Side-chain substitutions in a minibinder against a ricin B lectin domain protein

The target was a ricin B lectin domain-containing protein from Actinomycetes, and the sequence used may represent a single domain of it. The site was built largely from loops and a short helical stretch, with exposed hydrophobic side chains bordered by acidic ones.

Target sequence: MPPIPVKPGPYKFYAHIIGPPALLTAREHAIDHGLPTVTDRPLPHPLDTLHQEWTIEPLERGLPGSPYVIYLGAYAEEETQNRTGLIVVDHKVYANTVPRDQLTKFIFEPGLGGLQIVDDKDHLALRAGHLGQQIEAVTPNKADPHQVWTLHSPIGL

Starting minibinder, 65 residues: SSFDYIDLIREVKKLFEKFKGKARDEAERKREIEKIVERHVKSPKLRRKLIDRFVSAMEEFLAQQ

The two are predicted to dock like this:
Amino acid sequence: MPPIPVKPGPYKFYAHIIGPPALLTAREHAIDHGLPTVTDRPLPHPLDTLHQEWTIEPLERGLPGSPYVIYLGAYAEEETQNRTGLIVVDHKVYANTVPRDQLTKFIFEPGLGGLQIVDDKDHLALRAGHLGQQIEAVTPNKADPHQVWTLHSPIGL
Amino acid sequence: SSFDYIDLIREVKKLFEKFKGKARDEAERKREIEKIVERHVKSPKLRRKLIDRFVSAMEEFLAQQ
Repeated sequence: MPPIPVKPGPYKFYAHIIGPPALLTAREHAIDHGLPTVTDRPLPHPLDTLHQEWTIEPLERGLPGSPYVIYLGAYAEEETQNRTGLIVVDHKVYANTVPRDQLTKFIFEPGLGGLQIVDDKDHLALRAGHLGQQIEAVTPNKADPHQVWTLHSPIGL
Repeated sequence: SSFDYIDLIREVKKLFEKFKGKARDEAERKREIEKIVERHVKSPKLRRKLIDRFVSAMEEFLAQQ
């Protein structure tokens, strides 16, 4: 299946799991390779929601078919700063502060009722477990609803 | 020094707690946010976007009090 283009910009990522709404969320405390990235309910404190607001942008701007990087915070054109963004290490997803080009590269593929988020290097899909569990990168499976995500652009971002 | 967005959020959260329940003018709150962001972020455009986002978050926080 050809990759799906995603408009660069800010997003919340909703996992398709049974239960209350579940968002891709960076934890506050690092372990091993960075901040564990988990599912969590929408957080009420205005600054905690920043752990659930992700920028998606092409690694190579202006290049059709470029894979994407995904990171917390805002997009800026004069990009000299590191980003706190998604990395996949040993099938687990973390957020870590590294140069932009050291973030894991992703492509988006069709999923049932949404998108699969696929590690471009190893072709592993992001999978949500139970609410609060760290996101894992696993062999893609179109029949697994936990590998399906909905991207929602927040109002005013 | 290297920019870590989560550390930046932590510092701003401490500032929010400092203003909780206190009457202070809007300009003072913005100046304090600017000081924190400028210590962490070198890029002028990124500074502006993050300051605006944190000011908006502060306004929402105070409205909930």

In the starting model, the binder presented helices 1 and 3 to the site. Helix 1 lay against target Leu35, Leu47, Leu50, His51 and Leu72, and reached Glu28 and Asp48. Helix 3 ran from the target loop around Ala74 to Glu77, past Glu53, to His45 and Pro46.

All structures were computed, as was the direction of every change in binding, and none was checked by experiment. Each trial made one substitution in the parent sequence, meaning the best design up to that point.

1. P44I was predicted to leave binding essentially unchanged. Binder Pro44, at the start of helix 3, only grazed target Glu78, and the isoleucine found no lasting contact. The position seemed too peripheral for extra hydrophobic surface to matter, and the parent sequence was kept.

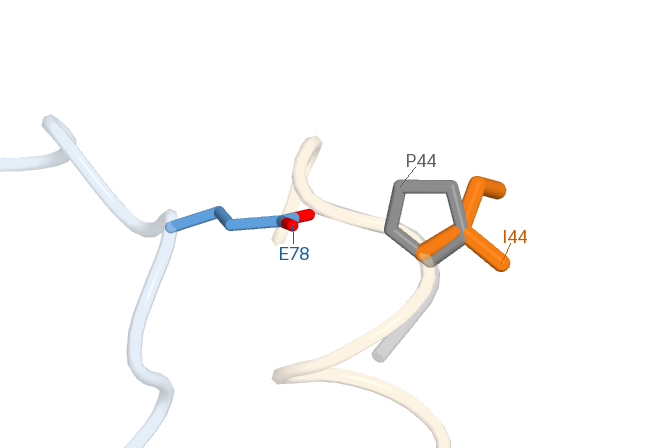
P44I near target Glu78, with the old side chain in gray, the new one in orange and the target in blue. Dashes in these pictures mark polar contacts in a single prediction; the text counts only contacts that most of the models share.

2. E60P was predicted to impair binding. Glu60 in binder helix 3 had rested against target Pro46, a contact the proline did not maintain, although binder Ile9 picked up target Leu47. Proline lacks the amide hydrogen needed for helical hydrogen bonding, so strain in the helix may have added to the loss. The substitution was dropped.

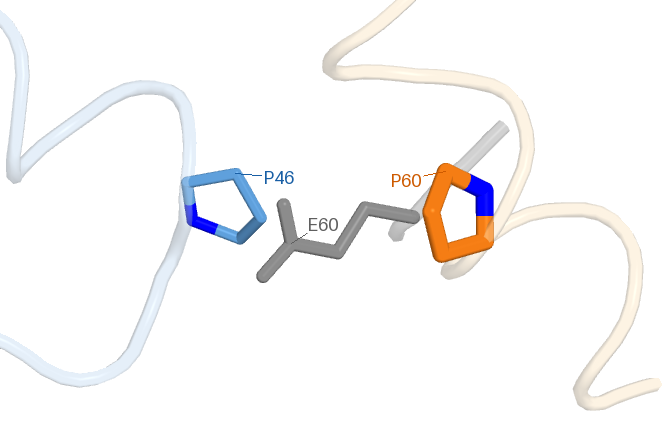
E60P beside target Pro46.

3. I9L was predicted to destabilize the complex. In binder helix 1, Ile9 had touched both Leu50 and His51 of the target, whereas leucine reached only Leu50. Binder Ser2 gained target Asn82, but binder Phe3 lost target Gln81, binder Ile6 lost His51, and the backbone hydrogen bond from binder Tyr5 to target Thr84 disappeared. Moving the side-chain branch point apparently unsettled this whole end of the helix, so isoleucine stayed.

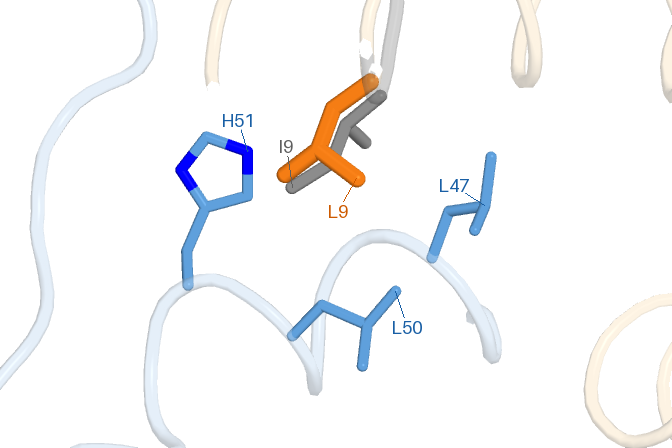
I9L with target Leu47, Leu50 and His51.

4. R53Y was predicted to impair binding severely. Arg53 in binder helix 3 had lain against target Leu50 and Leu157 while forming a salt bridge with target Glu53. Tyrosine preserved the packing but could not supply the charge, which was probably part of the cost. Binder Ser43 also lost its hydrogen bond to target Glu78, and binder Leu46 and Lys49 came away from target Ala74. Arginine was retained.

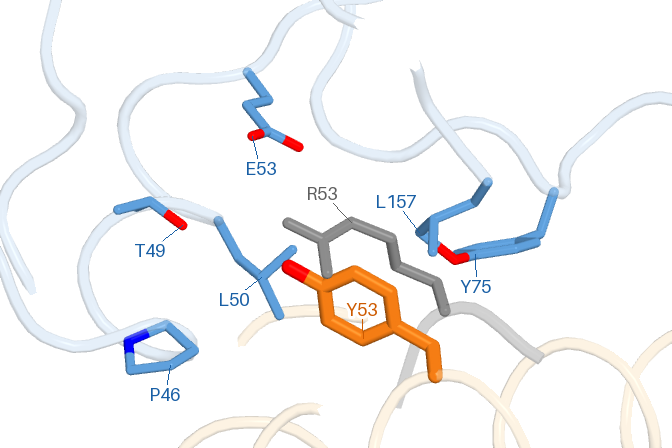
R53Y among target residues including Leu50, Glu53 and Leu157.

5. V12A was predicted to stabilize the complex. Val12 in binder helix 1 had packed against target Leu47; alanine hardly reached it, but binder Ile9 now made contact with that leucine. A smaller side chain may have let the helix settle more comfortably around Leu47, although the same Ile9 contact had appeared with E60P without a net benefit. The V12A design became the parent sequence.

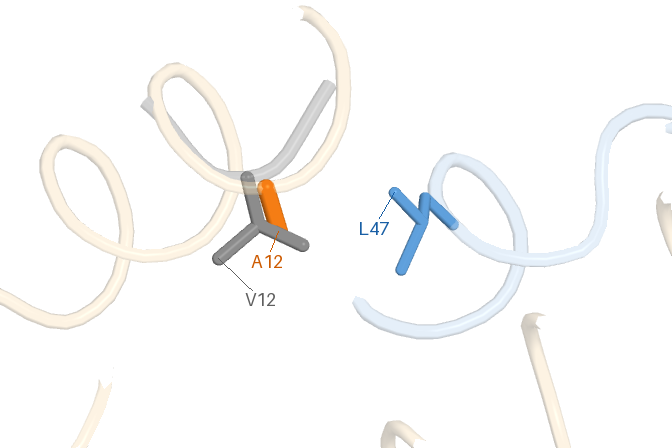
V12A next to target Leu47.

6. K45E made no appreciable difference to predicted binding. Lys45 in binder helix 3 had formed a salt bridge with target Glu77. The glutamate instead leaned on target Ala76 and hydrogen-bonded to the Glu77 backbone, while sitting near the like charge of target Glu78. Either the new contacts offset the charge reversal or the original bridge was worth little. The substitution was not carried forward.

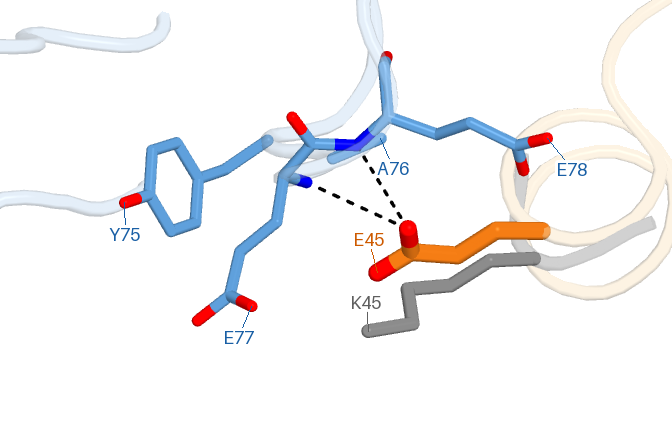
K45E along the target loop from Tyr75 to Glu78.

7. With E60D, the predicted stability of the complex stayed about the same. Aspartate at this helix 3 position met target Pro46 just as glutamate had, suggesting that the length of the acidic side chain was not critical. The parent sequence kept Glu60.

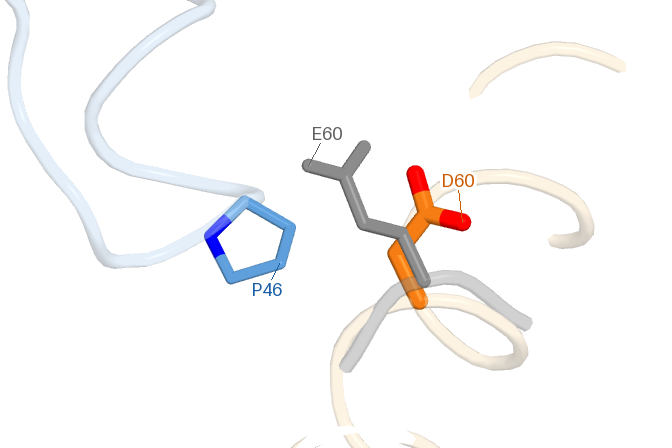
E60D and target Pro46.

8. E60H was predicted to destabilize the complex. Histidine also packed against target Pro46, so the contacts did not explain the result. Taken with the aspartate and proline variants, it suggested a preference for an acidic residue at binder position 60, though no salt bridge was seen there. Histidine was not adopted.

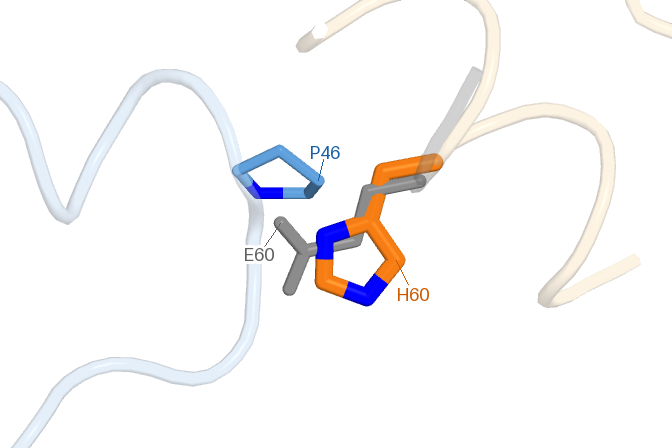
E60H shown with target Pro46.

9. F61W was predicted neither to improve nor to impair binding. Phe61 in binder helix 3 covered target His45 and Pro46. Tryptophan did the same and added a hydrogen bond to His45, while binder Ala12 came into contact with target Leu47. A new hydrogen bond often only replaces one made to water, which may be why nothing was gained. Phenylalanine remained.

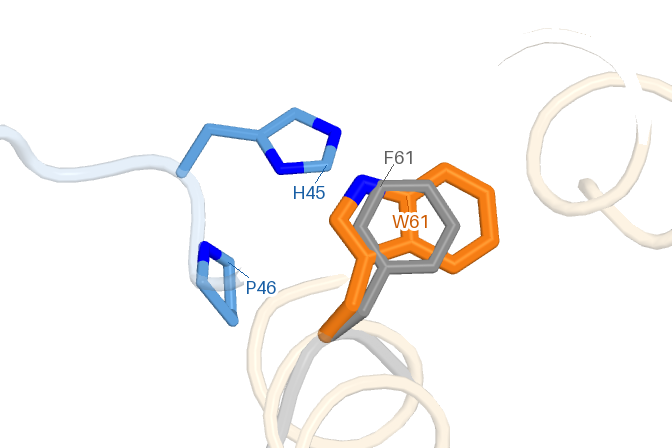
F61W with target His45 and Pro46.

10. A57P was predicted to destabilize the complex greatly. Proline touched target Pro46 as binder Ala57 had, but farther along helix 3, Glu60 and Gln64 both lost that residue, and Gln64 lost its hydrogen bond to the backbone of target Pro44. A proline-induced distortion that lifted the end of the helix would fit this pattern. A new contact between binder Lys45 and target Glu78 did not compensate, and the substitution was discarded.

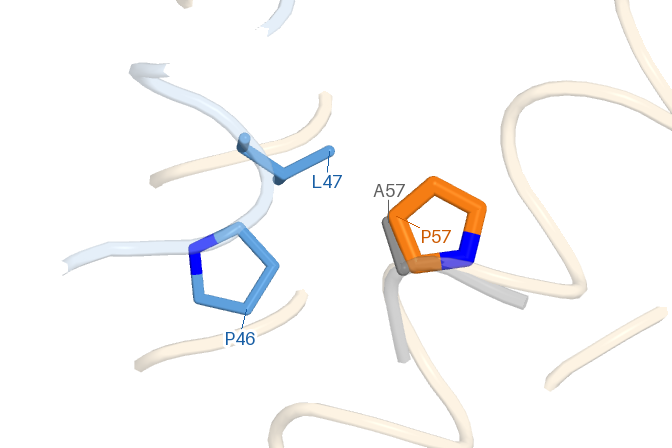
A57P near target Pro46 and Leu47.

11. I6L was predicted to impair binding. Ile6 in binder helix 1 had contacted target Leu35 and His51; leucine kept Leu35 but exchanged His51 for Thr84, and binder Ile9 lost target Leu47. As at position 9, an isomer of similar hydrophobicity was not an equivalent replacement, pointing to shape as the likely cause. The parent sequence was unchanged.

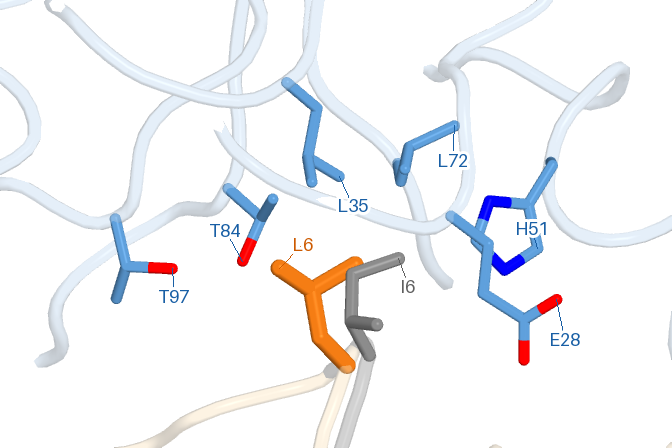
I6L among target residues including Leu35, His51 and Thr84.

12. L46E was predicted to destabilize the complex. Leu46 in binder helix 3 had sat against target Ala74 and Ala76, and glutamate retained only Ala76. Besides giving up nonpolar contact, it placed a carboxylate by a loop carrying target Glu77, Glu78 and Glu79, which was plausibly unfavorable at this position. Leucine was kept.

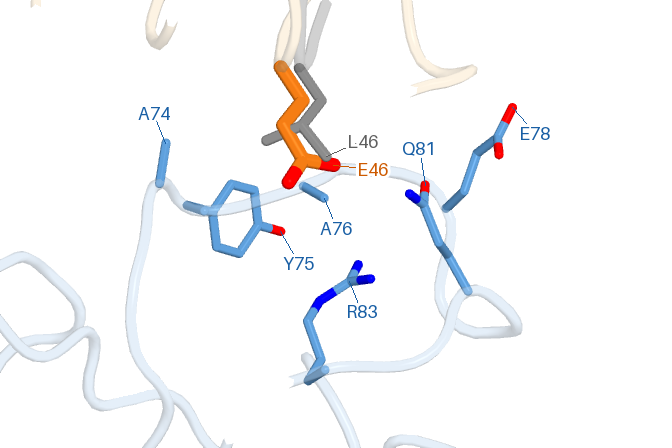
L46E by the target loop that includes Ala74, Ala76 and Glu78.

13. R53F was predicted to impair binding. Binder Arg53 had contacted target Leu50 and paired with target Glu53, while phenylalanine lay against Leu47 and Leu50 with no salt bridge. The binder shifted, bringing its Phe3 onto target Ala30, Gly34 and Leu35 and taking its Tyr5 off target Leu50, Leu72 and Gly73. The penalty was smaller than with tyrosine, but both results suggested that aromatic packing could not replace the charge pair. Arginine again stayed.

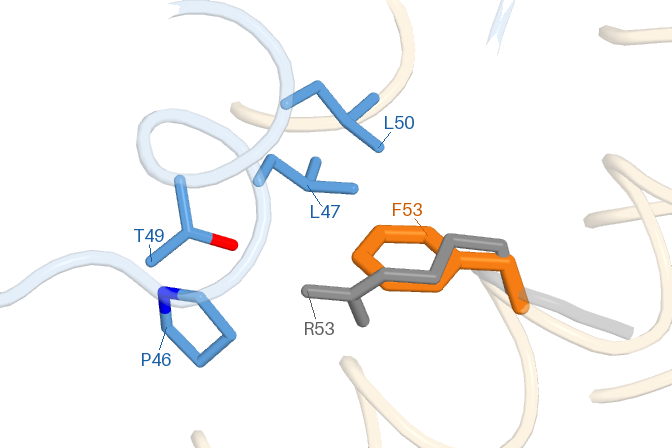
R53F with target Pro46, Leu47, Thr49 and Leu50, the old binder superimposed on the new pose.

14. K13N was predicted to impair binding sharply. Lys13 in binder helix 1 had bridged two target carboxylates, Glu28 and Asp48, while also packing against Leu47. The short, neutral asparagine kept only the Leu47 contact. Elsewhere, binder Ala12 gained Leu47 and binder Tyr5 lost target Leu50, but the missing salt bridges were the likeliest cause. The substitution was rejected.

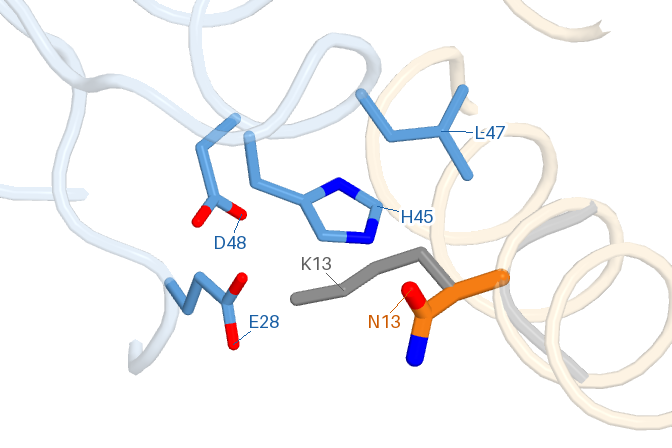
K13N with target Glu28, His45, Leu47 and Asp48.

15. K13I was predicted to destabilize the complex by a wide margin. Isoleucine still touched target Leu47 but offered nothing to Glu28 or Asp48, so added hydrophobicity apparently could not stand in for the charge. Binder Lys45 also switched its salt bridge from target Glu77 to Glu78, and binder Gln64 lost its hydrogen bond to target Pro44. Lys13 was retained.

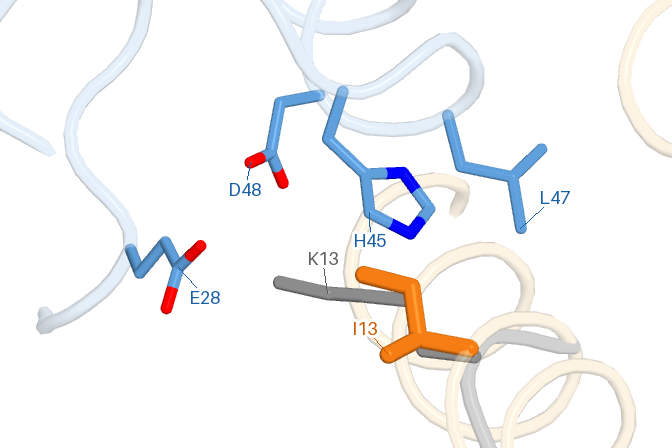
K13I near target Glu28, His45, Leu47 and Asp48.

16. F16Y was predicted to impair binding. Phe16 in binder helix 1 had packed against target Leu47, which tyrosine only brushed. Binder Ile9 and Phe54 lost that leucine too, although Phe61 gained it, and binder Gln64 no longer bonded to the backbone of target Pro44. The added hydroxyl was probably hard to accommodate in this nonpolar cluster, and the parent sequence kept phenylalanine.

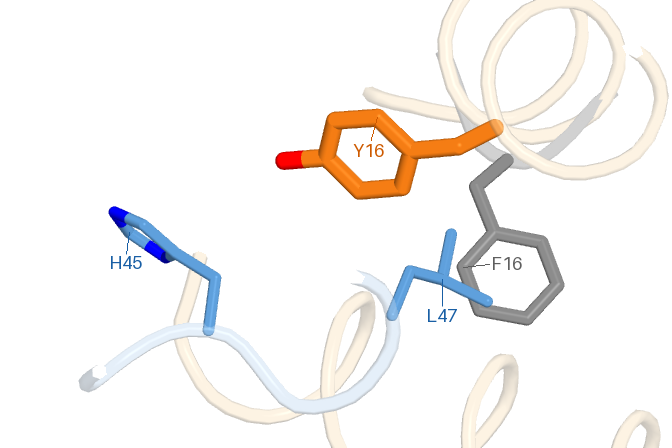
F16Y beside target His45 and Leu47.

17. K13L was predicted to destabilize the complex, though less than the earlier substitutions at this position. Leucine preserved the contact with target Leu47 and gave up the bridges to Glu28 and Asp48; binder Ala12 gained Leu47, and binder Lys45 lost its bridge to target Glu77. The contacts did not show why leucine cost less, but loss of the positive charge was common to all three variants. It was not kept.

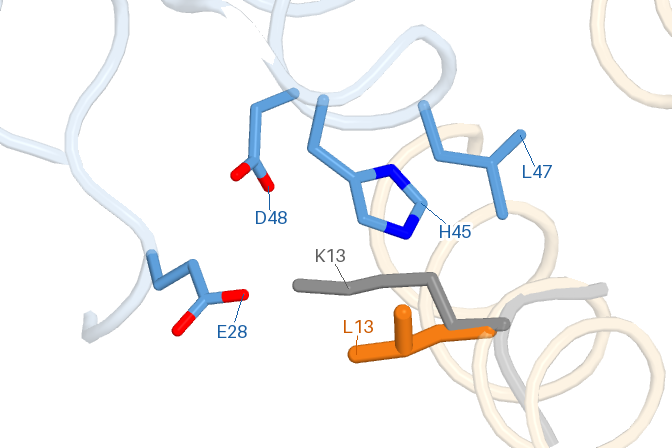
K13L alongside target Glu28, His45, Leu47 and Asp48.

18. Y5F was predicted to improve binding. Tyr5 in binder helix 1 had lain against target Leu50, Leu72 and Gly73, whereas phenylalanine, in a shifted pose, sat among Leu35, His51 and Tyr75. Binder Ile6 exchanged target His51 for Glu28, and binder Ile9 left Leu50 and His51, while binder Phe16 and Lys45 gained target His45 and Glu79, respectively. Removing the hydroxyl may have let the ring occupy a more hydrophobic niche, though the benefit could have come from the wider rearrangement. This design became the parent sequence.

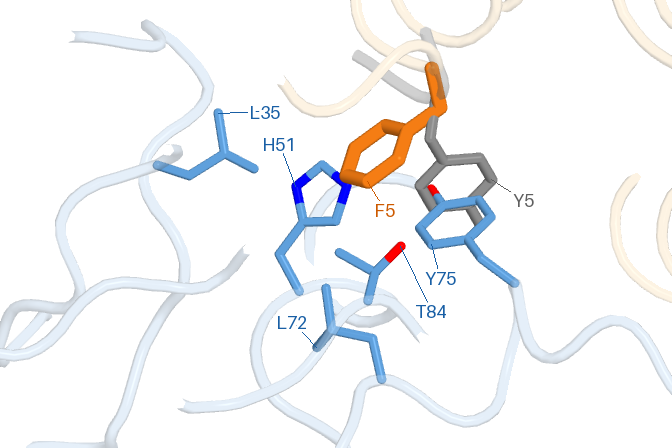
Y5F with target Leu35, His51, Leu72, Tyr75 and Thr84, the old binder superimposed on the new pose.

19. I6A had little effect on predicted binding. In the shifted pose, binder Ile6 touched target Glu28 and Leu35, and alanine touched Glu28 and His29. With binder Phe5 now covering Leu35 and His51, position 6 may have mattered less than when leucine was tried there, although alanine was never tested in the earlier pose. Isoleucine remained.

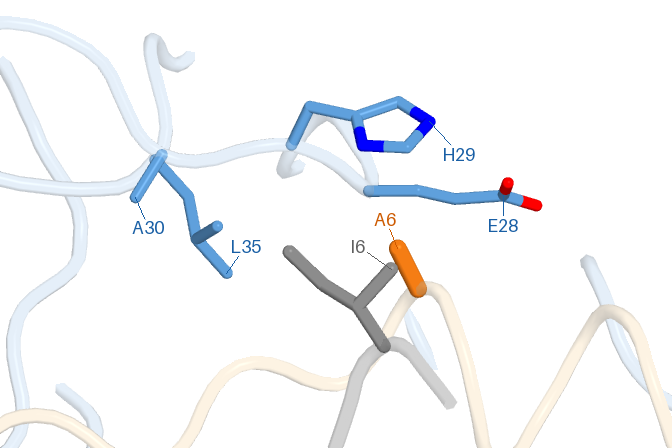
I6A with target Glu28, His29, Ala30 and Leu35.

The best design overall carried V12A and Y5F. It was predicted to bind better than the starting minibinder, and its interface was modelled with confidence.

Final sequence: SSFDFIDLIREAKKLFEKFKGKARDEAERKREIEKIVERHVKSPKLRRKLIDRFVSAMEEFLAQQ

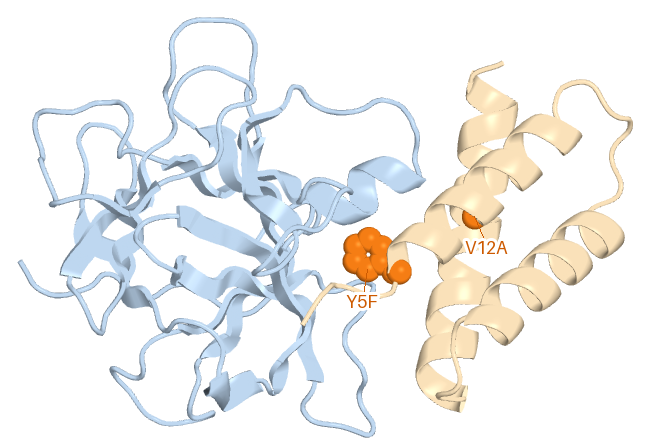
The whole final complex, with the target in pale blue, the binder in pale orange and the side chains changed by V12A and Y5F as orange spheres.

Taken together, the predictions favored a binder that combined closely fitted nonpolar packing with positive charges at specific target carboxylates. The clearest preferences were for lysine at binder position 13, bridging target Glu28 and Asp48, and arginine at position 53, paired with target Glu53. Every neutral replacement tried at either was predicted to impair binding, even when packing survived. Not every salt bridge counted equally, since the charge at binder position 45 could be reversed with little effect.

Around target His45, Pro46 and Leu47, the models favored phenylalanine over tyrosine at binder position 16 and alanine over valine at 12. Binder Phe54 and Ala57 completed that patch, together with an aromatic ring at 61 and an acidic residue of either length at 60. Elsewhere they favored phenylalanine at binder position 5, against target Leu35, His51 and Tyr75, and leucine over glutamate at 46. The changes to avoid were loss of either key positive charge, hydroxyls on the rings at 5 and 16, proline at 57 or 60, and histidine at 60. Leucine in place of isoleucine at 6 or 9 was also disfavored, although this, like most of these preferences, was computed before Y5F shifted the pose.